Mutating a nanobody against a bacterial YlxP-like protein

The target was a small YlxP-like protein from bacteria. The site lay where a helical surface, rich in charged side chains, met the edge of a beta sheet.

The target sequence: MLLGILKVELFFPENGSLKEKRYYLRSIKDKIKANFNVSVAEIDHHDLWQRSQMAIVCVGAERSIVEETLAKVRNFFDRNYPEFIIGMSLDYLKV

The starting binder, a nanobody of 125 residues: QVQLVETGGGLVQTGGSLRLSCKASGRTDTINAMGWFRQAPGKERDFVAKILLFGTKTTYADSVKGRFTISRDNASNMVYLLMNNLKPEDTAVYYCAAQRNWWPGDVDASSFDYWGQGTQVTVSS

The predicted pose of the binder on its target:
């Protein structure tokens, strides 16, 4: 069984409140869940109105499917939010 | 595993321009940033520039800001370093490098997982 973990660090230079950030993150999470078979959550910077770290997790029996799924999520961020990406990691664990 | 191959090095006069290219091959889906380091004789490898392969962020060493431009073409797995207004102190072996994981401030050589063989750049007076 393979676990894939994509972390994305986001910075929103024009965001002015935690409420505005949470609305924005809700939209991102909903789009990811609707298009990909993954779990998604904000995992850091909850109290910062301009910054978020999101984790996207995919589990599967086949490595190629897990890798393809997370590559597609990475492309989703690059296509829709390229100006906000300030960090990224992609890791795999055999479990 | 990722393989990196640099091209475009050579001899150039002070004030001249040179463009380095780096081709990535292999498991390129596992990398998120690419960049350039340089090493002059008797010196440690110094950071030059890096670019996120996803998003729009670039980072430059202070010594090259305004003269060097890093760019990418993900479709061809290429990263480029355009070097303008070259000076004798830019003479070095230039190395392409890649990071699996990229976070703000990760410019140390130890944060890069893959390295090319290097290409010589010589800037004459």
């Amino acid at each position: 069984m393979l676990l894939g973990i994509l972390k994305v660090e986001l910075f929103f230079p024009e965001n002015g409140s935690l409420k505005e950030k949470r609305y924005y993150l809700r939209s991102i999470k909903d789009k990811i869940k609707a298009n990909f078979n993954v779990s998604v959550a904000e995992i850091d910077h909850h109290d910062l109105w301009q910054r978020s770290q999101m984790a996207i997790v995919c589990v599967g029996a086949e490595r190629s499917i897990v890798e393809e799924t997370l590559a597609k999520v990475r492309n989703f961020f690059d296509r829709n939010y390229p100006e906000f990406i300030i960090g990224m990691s992609l890791d795999y664990l055999k479990v | 595993q990722v393989q990196l191959v640099e091209t475009g090095g050579g001899l150039v006069q002070t004030g001249g321009s040179l463009r380095l290219s780096c081709k990535a091959s292999g498991r390129t889906d596992t990398i998120n940033a690419m960049g350039w380091f340089r090493q002059a004789p008797g010196k440690e490898r110094d950071f030059v520039a890096k670019i996120l392969l996803f998003g729009t962020k670039t980072t430059y060493a202070d010594s090259v800001k305004g003269r060097f431009t890093i760019s990418r073409d993900n479709a061809s797995n290429m990263v480029y370093l355009l070097m303008n207004n070259l000076k004798p102190e830019d003479t070095a072996v230039y190395y392409c490098a890649a990071q699996r994981n990229w976070w703000p401030g990760d410019v140390d050589a130890s944060s890069f997982d893959y390295w090319g063989q290097g290409t010589q750049v010589t800037v004459s007076s």

Every structure and every change in binding described here was computed, and none was measured. Residues are numbered sequentially along each chain, without an antibody scheme. All mutations were in the nanobody, whose binding loops are CDR1, CDR2 and CDR3.

1. With D29→S + W102→S, predicted affinity increased greatly, and both mutations were carried forward. In CDR1, D29 had sat near the target's E67, one negative charge beside another. Serine removed that pairing and kept the backbone hydrogen bond to target R74, while the binder's I31 gained one too. In CDR3, S102 gave up the tryptophan's packing against target I86 and G87 but kept the main-chain bond with M88. Relief of charge repulsion was a plausible cause, although the mutations were not tested separately.

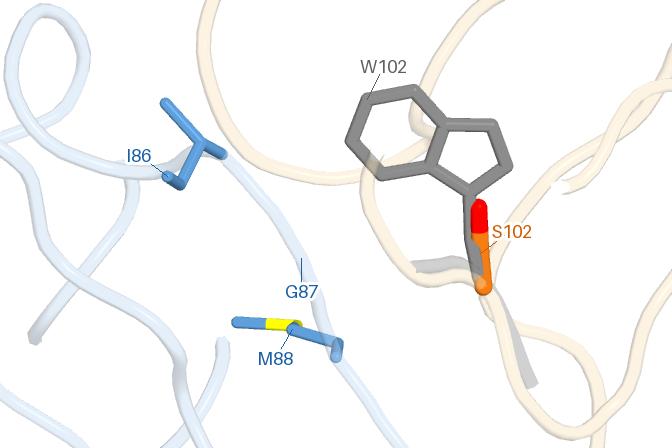
W102→S beside target I86, G87 and M88, with the old side chain in gray, the new one in orange and target residues in blue. These views use one predicted model apiece and draw its polar contacts as dashes; the text goes by what most predictions agree on, which may be fewer bonds.

2. T30→S + I31→H ranked far worse than the best design so far and was dropped. In CDR1, T30 had grazed target L90 and Y92, whereas serine grazed only L90. Histidine lost the backbone bond from position 31 to target R74, and a salt bridge between framework R72 and target D78 also disappeared. These lightly engaged residues may have helped to position the loop.

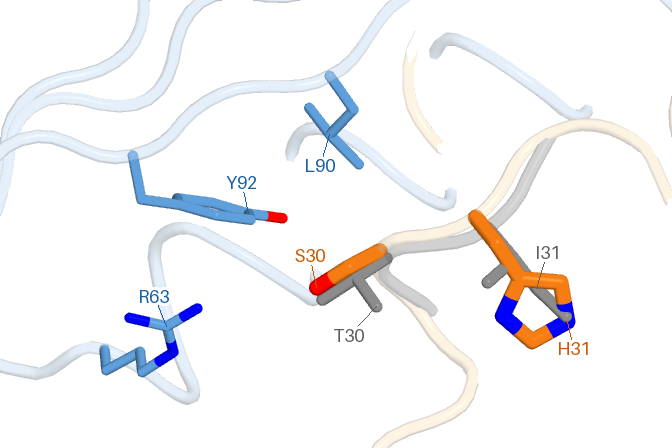
T30→S + I31→H, with target R63, L90 and Y92.

3. N32→E + G55→Y was predicted to bind far worse and was discarded. N32 in CDR1 had hydrogen-bonded to target R74 and rested against M88, while the backbone of G55 in CDR2 had bonded to target D78. The variant could not be placed reliably, so its contacts were unknown. Glycine allows tight turns and close approach, and a tyrosine may not have fitted.

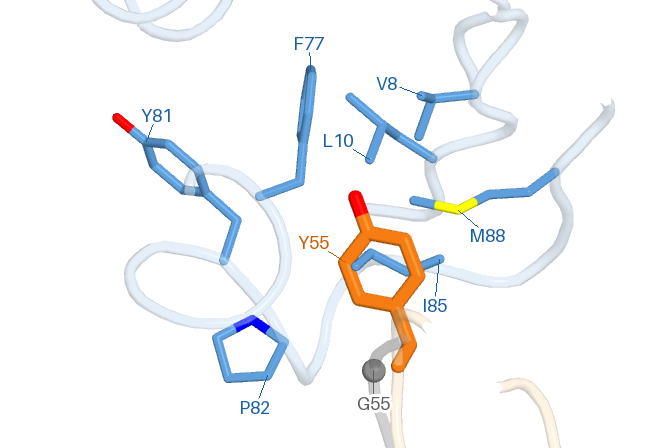
G55→Y laid onto the earlier design's pose, with target residues including F77, Y81, P82 and I85.

4. The next step, W103→F + D106→Y + S111→D, ranked better and became the best design so far. The smaller ring at CDR3 position 103 kept target E9, G87 and S89, left K7 and picked up M88. Positions 106 and 111 made no lasting contact before or after. The gain came despite the loss of the binder's I31 bond to R74 and its R72 bridge to D78. Phenylalanine may have suited the sheet better, but indirect effects of the other mutations remained possible.

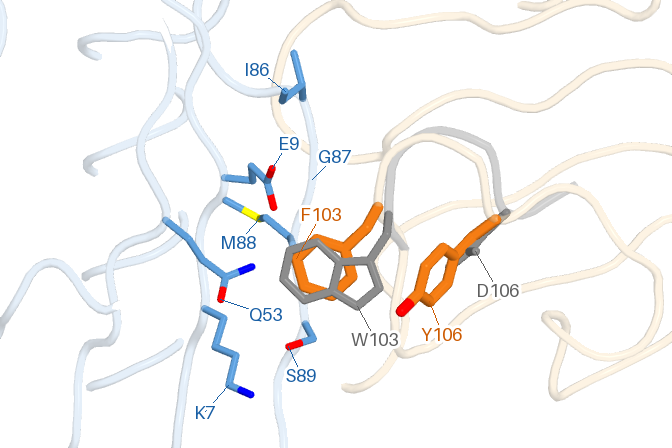
W103→F + D106→Y, with target residues including K7, E9, G87, M88 and S89.

5. Predicted affinity decreased with I31→Y + L52→A, and neither was kept. Y31 restored the backbone bond to target R74, and the binder's R100 and S102 gained bonds to the target backbone at L90 and M88. However, alanine in CDR2 lost the leucine's packing against target I85 and I86, and F103 slipped off target S89. The added hydrogen bonds apparently did not repay the lost hydrophobic contact.

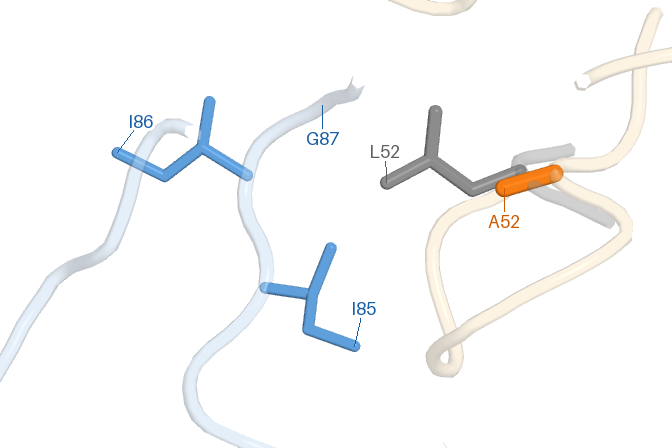
L52→A, with target I85, I86 and G87.

6. N32→I + T56→I ranked worse and was set aside. In CDR2, I56 extended the packing from target P82 to E83 and added a main-chain bond with P82. I32 still lay against target M88, but its nonpolar side chain could not hydrogen-bond to R74. That loss may have outweighed the new contacts.

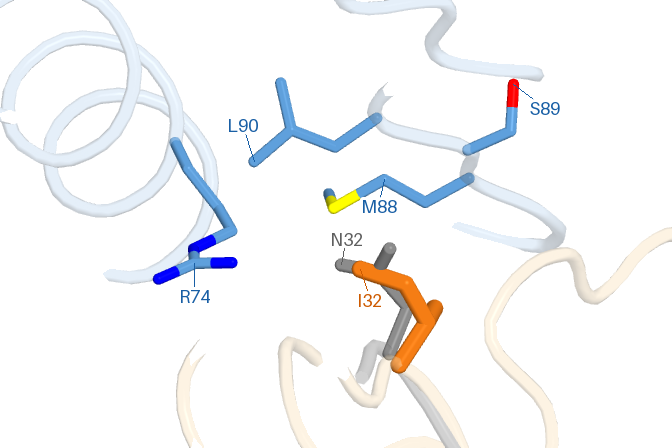
N32→I, with target R74, M88, S89 and L90.

7. R27→W + S102→Q + F103→W left predicted affinity about the same, so the best design so far stood. In CDR1, W27 traded a salt bridge with target E67 for packing and removed a positive charge near target R63. Q102 added a bond to the backbone of target I86, and W103 reached K7 again, while the binder's L52 lost contact with I86. Gains and losses may have cancelled.

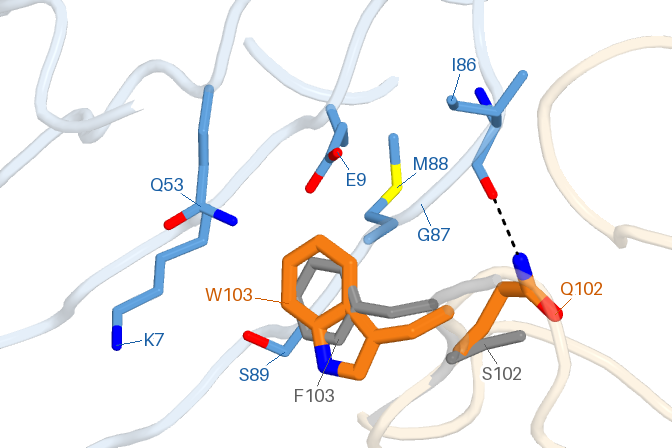
S102→Q + F103→W, with target residues including K7, E9, I86 and M88.

8. P104→I + V107→I was predicted to bind better, and both CDR3 mutations were carried forward. Proline had packed against target I86, but it has no backbone NH to donate. Isoleucine kept the packing and formed a main-chain hydrogen bond with I86, while position 107 stayed without steady contact. The binder's S102 gained a bond to the backbone of M88, T30 settled against target Y92, and F103 moved from target G87, M88 and S89 toward R51. Better pairing with the sheet edge was a likely explanation, though I104 was never tested alone.

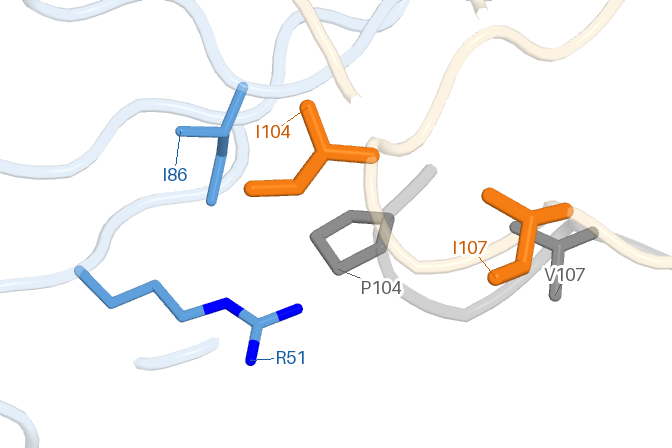
P104→I + V107→I, with target R51 and I86.

9. With N32→D + G55→W, predicted affinity decreased sharply, and the pair was rejected. No dependable pose showed what became of the bonds to target R74 and D78. As in step 3, an acid at 32 came with a large ring at 55, so their effects could not be separated.

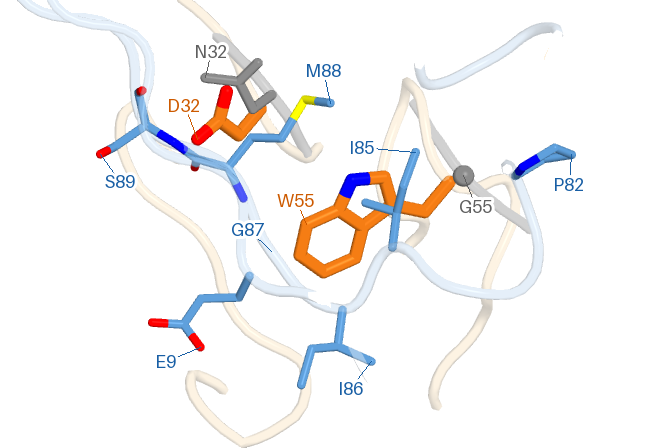
N32→D + G55→W laid onto the earlier design's pose, with target residues including P82, I85, I86 and M88.

10. S29→F + T56→I + F103→W ranked worse and was not kept. F29 retained the backbone bond to target R74 and added packing against E67 and Y92, but the binder's T30 lost its own contact with Y92. I56 reached target E83 but lacked the main-chain bond with P82 that threonine made by this stage. W103 exchanged target R51 and I86 for K7, G87, M88 and S89. Bulkier side chains thus touched more of the target without improving the prediction.

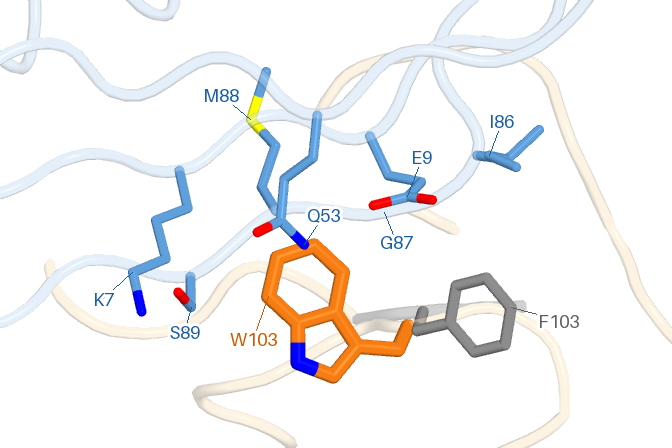
F103→W, with target residues including K7, E9, I86, G87 and S89.

11. The variant S29→A + L52→V was predicted to bind far worse and was dropped. Alanine preserved the backbone bond to target R74, whereas the shorter valine lost hold of I85 and I86. The binder's T56 also lost its bond with P82, and F103 shifted away from target R51 and I86. Together with step 5, this suggested that position 52 needed the reach of leucine.

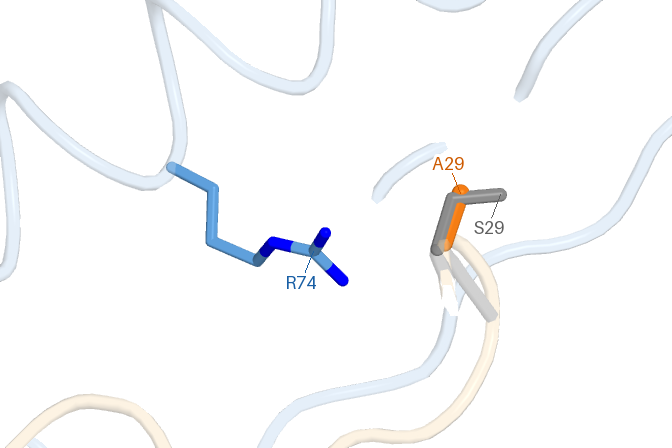
S29→A, with target R74.

12. R100→D + S102→Q + I104→V ranked far worse and was discarded. These CDR3 residues had lined the target strand, with R100 forming a salt bridge to D91 and the others bonding to M88 and I86. The variant's placement was uncertain. Since Q102 had appeared in step 7 without a net penalty, and valine resembles isoleucine, charge reversal opposite D91 was the leading suspect.

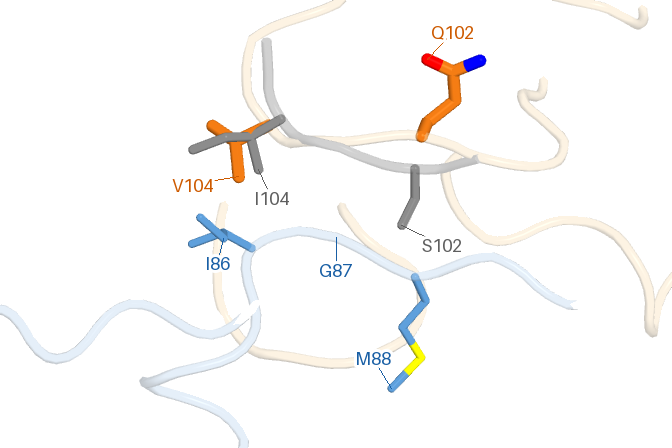
S102→Q + I104→V, with target I86, G87 and M88.

13. A large decrease in predicted affinity followed L53→K + G55→V + K57→Y, and none was retained. In CDR2, L53 had only brushed target D78, and K57 had brushed E83, I85 and I86, while G55 had bonded to D78. No trustworthy pose emerged. As in steps 3 and 9, losing the glycine may have distorted the loop.

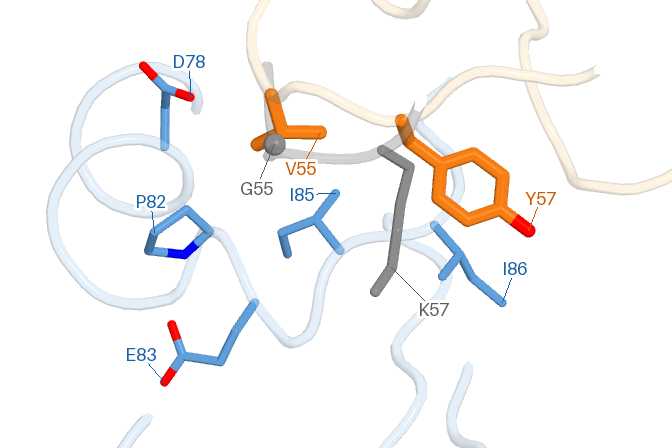
G55→V + K57→Y, with target D78, P82, E83, I85 and I86.

14. Q99→E + F103→W was predicted to bind worse and was set aside. Position 99 in CDR3 had no stable contact in either form. F103 had packed against target E9, R51 and I86, but tryptophan only skimmed that surface. The larger ring may have seated less well, though the new charge could also have mattered.

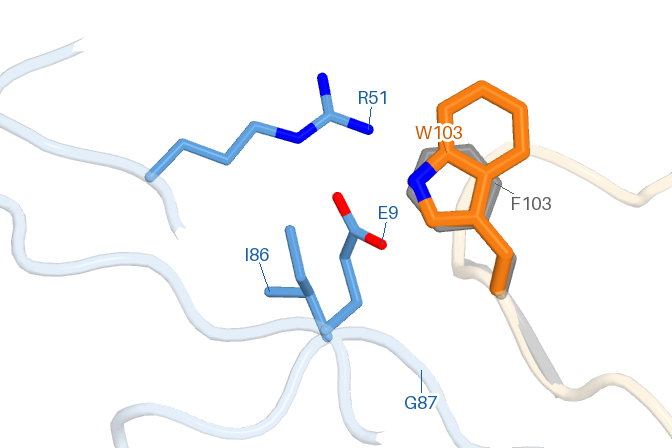
F103→W, with target E9, R51, I86 and G87.

15. I31→D + N101→I + S102→Y ranked far worse and was rejected. I31 had lain at the fringe of target R74, N101 had packed against S89, and S102 had bonded to the backbone of M88 through both its main chain and its side chain. Tyrosine could hardly have copied serine's short reach, but without a reliable pose the cause stayed open.

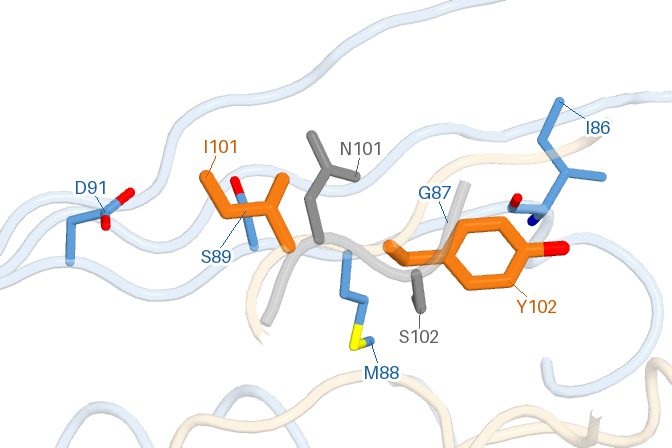
N101→I + S102→Y laid onto the earlier design's pose, with target I86, G87, M88, S89 and D91.

16. With S29→D + F54→D, predicted affinity decreased steeply, and the best design so far stayed unchanged. F54 in CDR2 had lain against target R74, D78 and M88, and S29 had bonded to R74. The variant could not be positioned with confidence. In the earlier pose, it would have lacked the aromatic packing and set acids beside target E67 and D78, probably causing repulsion.

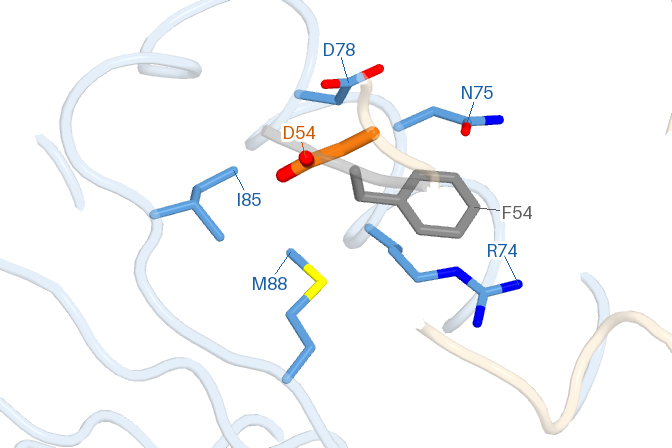
F54→D laid onto the earlier design's pose, with target R74, N75, D78, I85 and M88.

The best design overall came from step 8 and ranked far better than the start. It carried D29→S + W102→S + W103→F + P104→I + D106→Y + V107→I + S111→D, and its interface was predicted with confidence.

Its sequence: QVQLVETGGGLVQTGGSLRLSCKASGRTSTINAMGWFRQAPGKERDFVAKILLFGTKTTYADSVKGRFTISRDNASNMVYLLMNNLKPEDTAVYYCAAQRNSFIGYIDASDFDYWGQGTQVTVSS

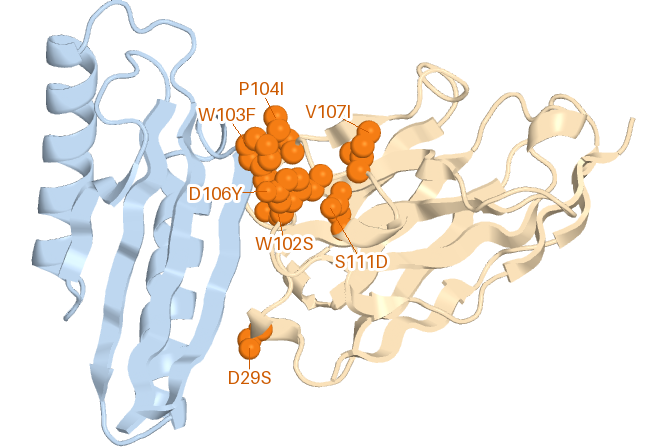
The whole final complex, with the target in pale blue, the binder in pale orange and side chains that differ from the start as orange spheres.

What did this target want from a binder? Because mutations always came in groups, the preferences at single positions remained inferences. Along the sheet edge, the predictions favored a CDR3 that paired with the target backbone: a small polar serine at 102 facing M88, and at 104 a hydrophobic residue with a free backbone NH facing I86. They leaned toward phenylalanine over tryptophan at 103, and favored a positive charge at 100 opposite target D91.

In the other loops, they favored leucine at 52 against target I85 and I86, an aromatic ring at 54 against R74, D78 and M88, and glycine at 55. A neutral hydrogen-bonding side chain at 32 suited target R74, as did an uncharged serine at 29 near E67. The predictions argued against acids facing target E67, D78 or D91, against shortening position 52 or enlarging position 55, and against adding bulk merely to touch more surface.